# Minibinder mutations against a VapC family toxin

The target is a VapC family toxin from a type II toxin-antitoxin system of Acidobacteriaceae.

Target sequence: MKLLFDSHVILWTVYEPERLSPLVTELVTDEANELYVSLATVWELGNKAVVHRLPLAGSSVERMIERIEQLGVIFLPITRSEILASINLPHHHADPFDRVLIAQAQAHQLHLLTKDAHIARYDVPILWQ

Starting binder sequence: MEDRVARALRLVPPEVRQLFVAANPGLSEDEAMAELVRRIARHPRVRAMLEAGKTGPRFRIVLGNMAESVTFGLVREDRAAAAR

The predicted pose of the binder on its target:
């Protein structure tokens, strides 16, 4: 499978994997799956300083990225067409970062790893269970 | 199960185990390691992955991340107890 992390799921995978669902835990640890992290997610996490709230306080965004890389993820750059697609999504109240993830999941035919039920309103396969 | 967790943890970078030992200064190194193994072995997801025979690089990384999370949880508990 081709799997795209949302911001919460990648943070839980790196810092609090006990918070993952059984399904997501199986999917992430299955070496046959391709794991994707959007650069939109890296930007979101860096700007929100979420790293400073984690058990490894004092860790930089750079250290967070290194830990994400250890999982063997593919970082997705954001294209102009994906930005435009995210702007034109129906207004179901997803935040701008989630809207970019939805647009990228559609463009690259990815399954989105997310606990956010509001994303289910879009035409994108989501996985949590 | 605890024996399988202990073997799996030997594949995780030793600094991860050393963090837990340092977070438990009242325990010997052996006692702290046994406590870490016991805490991790309680998680159904760890048990399920080990029973399925998972030993790959991603499993080892996720297991190490869980061990760090357990260590951090102890530090938070100690701070909460001291504040009371």
């Amino acid at each position: 499978m081709k799997l795209l992390f949302d911001s919460h799921v990648i943070l839980w995978t790196v810092y609090e994997p006990e918070r993952l669902s059984p399904l997501v835990t199986e999917l992430v640890t299955d070496e046959a799956n391709e794991l994707y992290v959007s650069l939109a997610t890296v930007w979101e996490l860096g700007n929100k300083a979420v790293v400073h709230r984690l058990p490894l306080a004092g860790s930089s965004v750079e250290r967070m990225i290194e830990r994400i890389e250890q999982l063997g993820v593919i970082f997705l750059p954001i294209t102009r067409s994906e930005i435009l697609a995210s702007i034109n999504l129906p207004h179901h109240h997803a935040d701008p970062f989630d809207r970019v993830l939805i647009a990228q999941a559609q463009a690259h035919q990815l399954h989105l790893l997310t606990k956010d039920a509001h994303i289910a309103r879009y035409d994108v396969p989501i996985l949590w269970q | 199960m605890e024996d399988r967790v202990a073997r799996a943890l030997r594949l995780v970078p030793p600094e991860v185990r050393q963090l837990f030992v340092a977070a438990n200064p009242g325990l010997s190194e052996d006692e702290a390691m046994a406590e870490l193994v016991r805490r991790i072995a309680r998680h159904p997801r760890v048990r399920a992955m080990l029973e399925a025979g998972k030993t790959g690089p991603r499993f080892r990384i996720v297991l190490g991340n869980m061990a760090e999370s357990v260590t951090f949880g102890l530090v938070r508990e100690d701070r909460a107890a001291a504040a009371r």

All structures and binding outcomes here come from computation, and none has been measured.

## V62I

V62I is expected to enhance affinity. In the binder's fifth helix, Val62 rests against the target's Pro17 and Thr29. Ile62 keeps Pro17 and reaches Thr13 and Val28 in place of Thr29, so its extra carbon probably fills this largely nonpolar patch better. The mutant becomes the current lead.

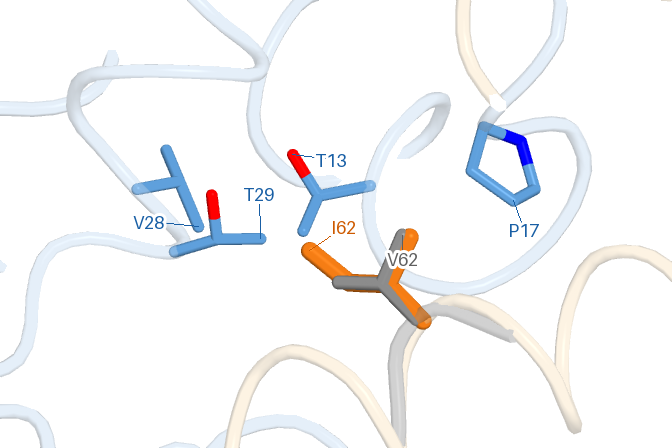
V62I with the old side chain in gray, the new one in orange, and target residues Thr13, Pro17, Val28 and Thr29 in blue. In every panel, a dashed line is a polar contact in that particular model; the text counts only contacts that most of the models share.

## E68D and S69P

Together, these mutations are expected to reduce affinity sharply. In the lead's fifth helix, Glu68 forms a salt bridge with target Arg67, and Ser69 hydrogen-bonds to target Glu18. The mutant cannot be placed reliably on the target. Aspartate has less reach, while proline removes the hydroxyl and tends to break helices, so either could be responsible.

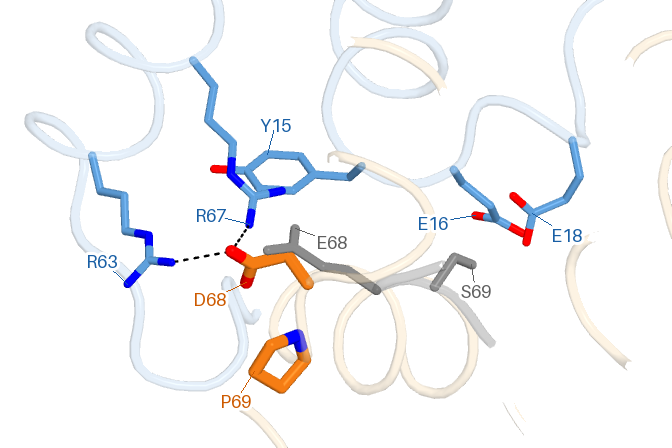
E68D and S69P near target Glu18, Arg63 and Arg67.

## R58N

A large loss of affinity is predicted for R58N, which has no dependable bound model. From the fifth helix, Arg58 hydrogen-bonds to the target backbone at Asp30, Asn33 and Leu71, lies against Leu35 and pairs with Glu31. Asparagine is probably too short to span that network, and it lacks the positive charge.

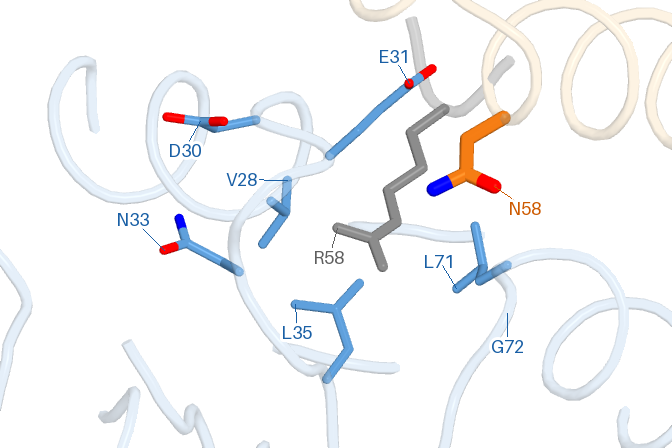
R58N among target Asp30, Glu31, Asn33, Leu35 and Leu71.

## K54R and R58H

This pair is also expected to weaken binding severely, and its placement is uncertain. The binder's loop residue Lys54 normally forms a salt bridge with target Glu26 and leans on Thr29. Arginine preserves that charge, whereas a short, mostly neutral histidine is a poor stand-in for Arg58. Given R58N, position 58 is the likelier cause, though K54R is not tested alone.

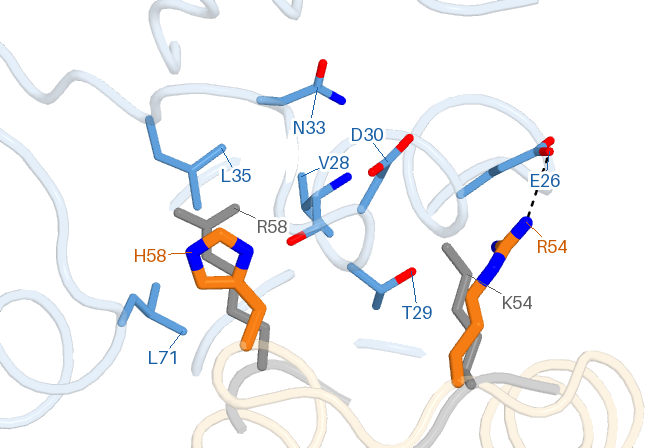
K54R and R58H beside target Glu26, Thr29, Asp30, Asn33 and Leu71.

## A22E

Predicted affinity falls with A22E. Position 22, in the binder's second helix, makes no lasting contact with the target as either alanine or glutamate, so the contacts leave this result unexplained.

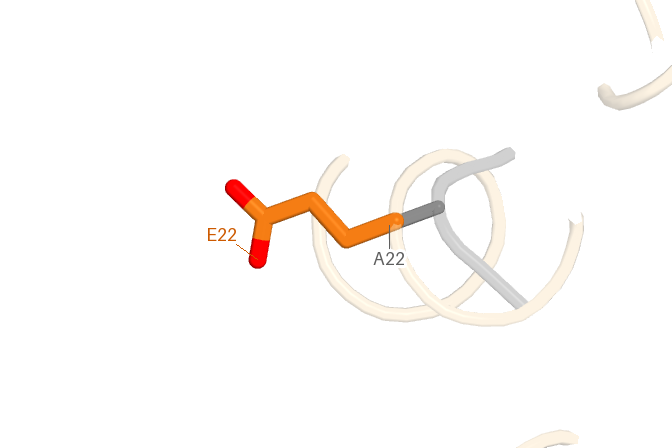
A22E, with no target residue near enough to show.

## S69T

S69T is expected to reduce affinity greatly. Ser69 hydrogen-bonds to target Glu18, but Thr69 bonds to Arg67 instead. Nearby, binder Asn65 loses its hydrogen bonds to the backbone of target Thr13 and Val14, along with its contact with Pro17. The branched side chain may shift how the helix sits, and a new salt bridge from binder Glu68 to target Arg63 does not appear to compensate.

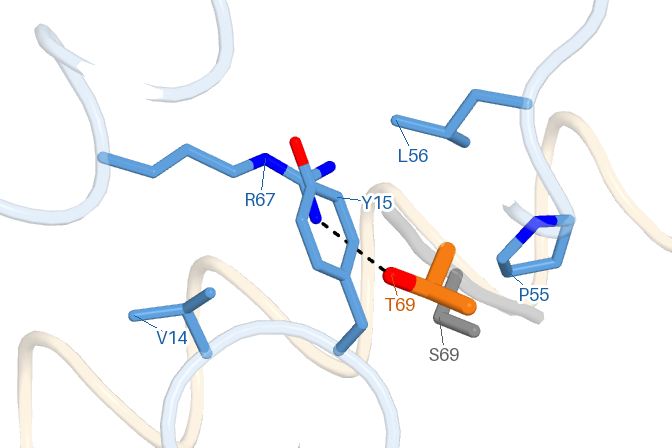
S69T near target Val14, Tyr15, Pro55, Leu56 and Arg67, with the old binder overlaid on the new pose.

## K54R and I62N

The prediction here is a steep drop in affinity, with no trustworthy binding mode. I62N puts a polar amide where isoleucine fits against target Thr13, Pro17 and Val28, which is likely costly. K54R could also disturb the loop's contacts with target Glu26 and Thr29, and the effects cannot be separated.

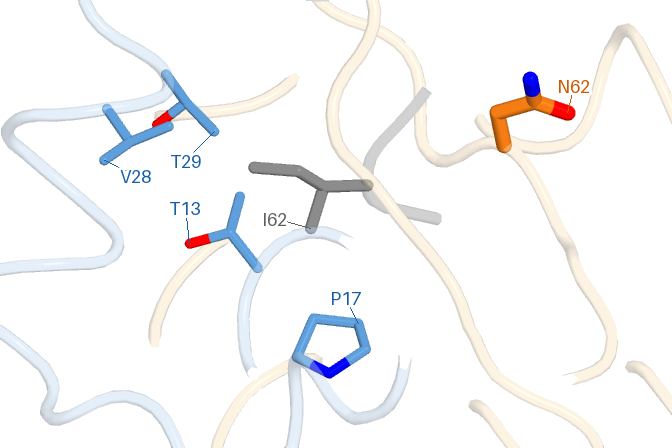
I62N overlaid on the earlier design's pose, beside target Thr13, Pro17, Val28 and Thr29.

## E2S

E2S is expected to enhance affinity. Neither residue holds a contact with the target from this spot in the binder's first helix, so any effect is presumably indirect. Elsewhere, binder His43 gains hydrogen bonds to target Thr25 and the Leu20 backbone, while Arg45 loses its bond to Leu20 and Lys54 its salt bridge with Glu26. These exchanges offer no clear explanation. The mutant takes over as the current lead.

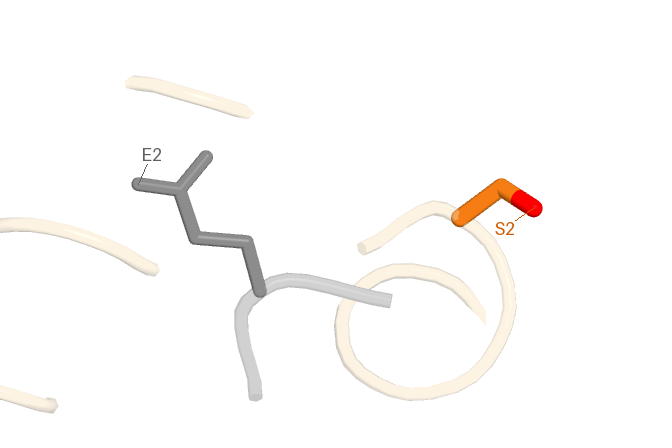
E2S with the old binder overlaid on the new pose and no target residue in range.

## I61F and M66L

Affinity is predicted to rise with these fifth-helix mutations. Ile61 touches target Gln70 and Leu71, and the larger Phe61 extends that contact to Arg67. Leu66 covers target Pro17 and Glu18, as methionine does. Binder Arg45 and Lys54 also gain hydrogen bonds to the target backbone at Glu18 and Glu26, respectively, while His43 loses contacts.

The ring's broader coverage is a plausible benefit, but neither mutation is tested alone. Both join V62I and E2S in the current lead.

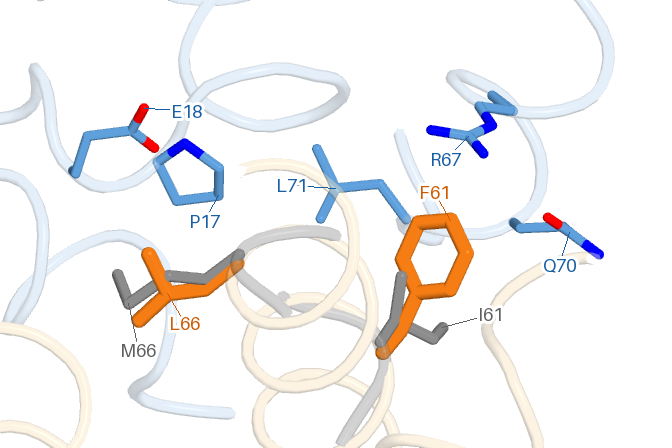
I61F and M66L against target Pro17, Glu18, Arg67, Gln70 and Leu71.

## N65Y

N65Y is expected to lower affinity. From the fifth helix, Asn65 hydrogen-bonds to the backbone of target Thr13 and Val14. Tyr65 still touches Val14 and Pro17, but its hydrogen bonds go to Gln70 and the Arg67 backbone. The compact amide seems to suit this site better than a bulky ring, even one that finds new partners.

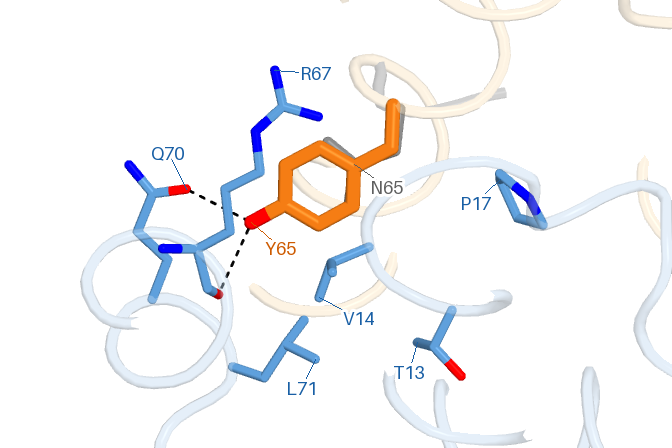
N65Y amid target Thr13, Val14, Pro17, Arg67, Gln70 and Leu71.

## H43E

Much weaker binding is predicted for H43E. In the current lead, the loop residue His43 has no stable target contact, whereas Glu43 sits against target Glu18. Bringing like charges together is probably unfavorable. Binder Lys54 also loses its salt bridge and hydrogen bond with target Glu26.

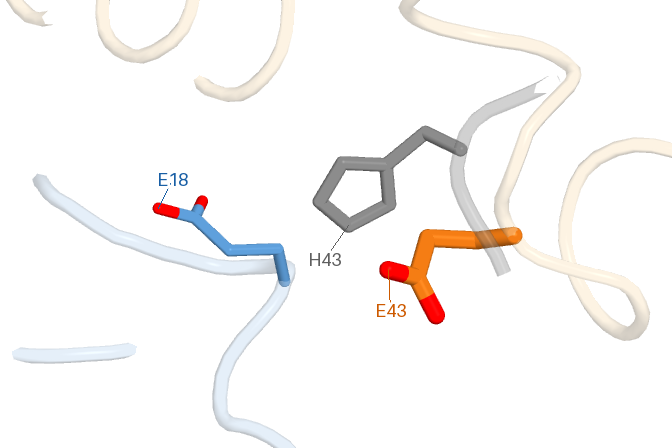
H43E next to target Glu18, with the old binder overlaid on the new pose.

## F61L and F72Y

This mutant is expected to have reduced affinity. Leu61 keeps target Gln70 and Leu71 but misses Arg67, which phenylalanine reaches. Farther along the fifth helix, Tyr72 retains Phe72's contacts with target Pro55 and Leu56 and adds a hydrogen bond to the Pro55 backbone. The result fits a preference for a ring at 61, although the tyrosine could contribute to the loss.

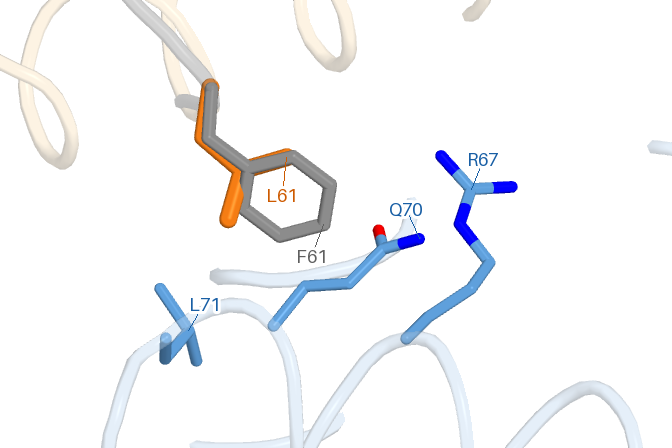
F61L beside target Arg67, Gln70 and Leu71.

## E51G

E51G brings a large predicted decline in affinity. Position 51, in the binder's fourth helix, has no persistent target contact before or after. Glycine may loosen the helix just ahead of the Lys54 loop. That would fit the loss of hydrogen bonds from binder Lys54 to target Thr29 and from binder Arg58 to the target's Leu71 backbone.

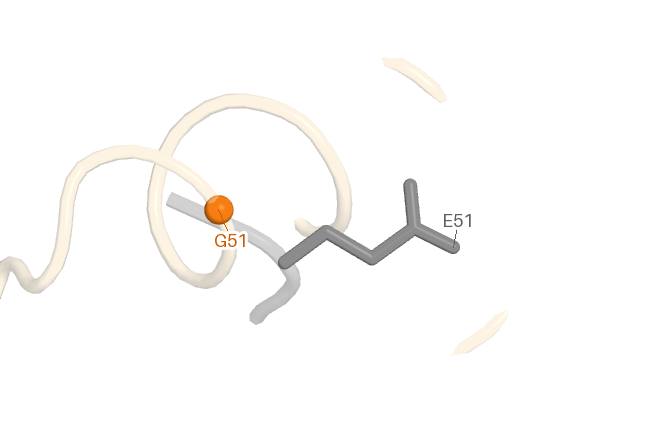
E51G, with no target residue close enough to appear.

## K54D

Affinity is expected to fall substantially with K54D. In the lead, Lys54 forms a salt bridge with target Glu26 and hydrogen-bonds to its backbone and to Thr29. Asp54 keeps none of these interactions. A short, negative side chain is likely a poor match for this acidic stretch.

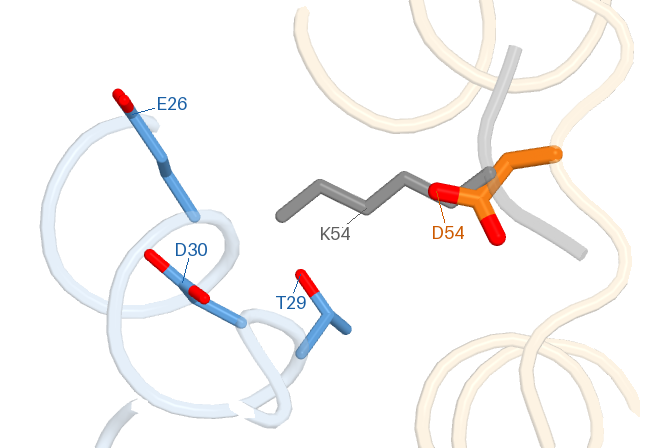
K54D near target Glu26, Thr29 and Asp30.

## K54V and F72E

These mutations are predicted to cut affinity heavily. Val54 loses lysine's hold on target Glu26 and Thr29, and Glu72 gives up phenylalanine's contacts with target Pro55 and Leu56. One removes a complementary charge and the other puts a charge by a nonpolar patch, so both may contribute.

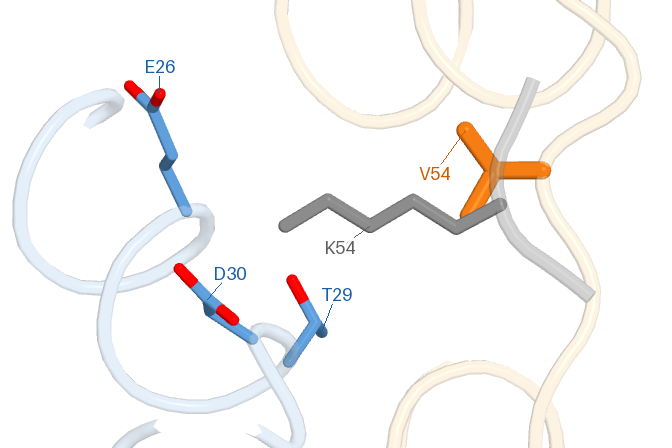
K54V near target Glu26, Thr29 and Asp30.

## M49A

M49A is expected to reduce affinity by a wide margin. Met49, in the fourth helix, only grazes target Thr25 and Thr29, and alanine loses even that. Binder Arg45 also lets go of target Glu18, and Lys54 of the Glu26 backbone. So light a contact hardly explains the drop, and methionine may instead help position its neighbors.

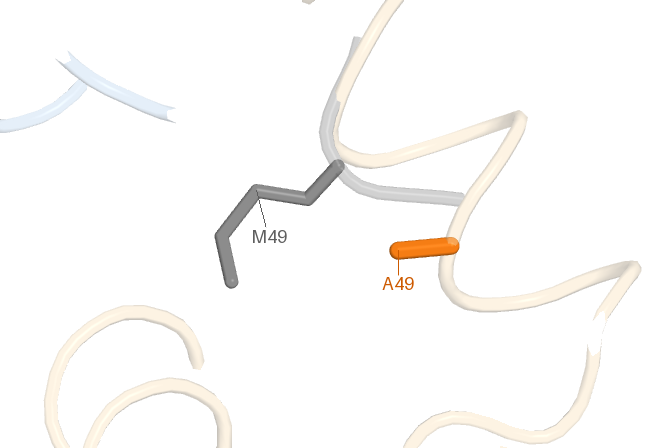
M49A with the old binder overlaid on the new pose and no target residue nearby.

## The resulting design

The best design carries E2S, I61F, V62I and M66L. Its interface is modelled with confidence, and its predicted affinity is far higher than that of the starting binder.

Final binder sequence: MSDRVARALRLVPPEVRQLFVAANPGLSEDEAMAELVRRIARHPRVRAMLEAGKTGPRFRFILGNLAESVTFGLVREDRAAAAR

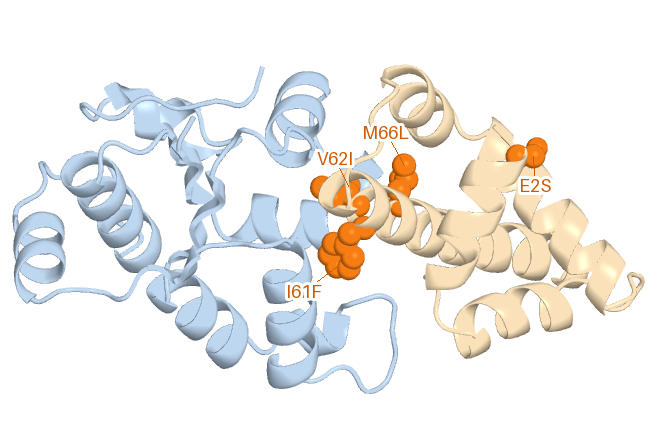
The final complex, with the target in pale blue, the binder in pale orange and the mutated side chains as orange spheres.

## What this target wants from a binder

The predictions favor a helix that combines nonpolar packing with precisely placed polar groups. Isoleucine suits binder position 62, against target Thr13, Pro17 and Val28. Phe61 across target Arg67, Gln70 and Leu71 and Leu66 over Pro17 and Glu18 are favored as a pair. Phe72 covers target Pro55 and Leu56, though its role is never isolated.

Among the binder's polar residues, the models favor the long, positive Arg58 for the target backbone at Asp30, Asn33 and Leu71, and Lys54 for Glu26 and Thr29. They prefer small side chains at 65 and 69: asparagine for the backbone of target Thr13 and Val14, and serine for Glu18. Binder Arg45, bonded to the backbone of target Glu18 and Leu20, and Glu68, paired with target Arg67, add further contacts.

The predictions argue against acidic residues at binder positions 43 and 54, shorter side chains at 58, a bulky ring at 65, and threonine or probably proline at 69. They also favor keeping Ala22, Met49 and Glu51 and adopting Ser2, even though these residues make little or no contact with the target.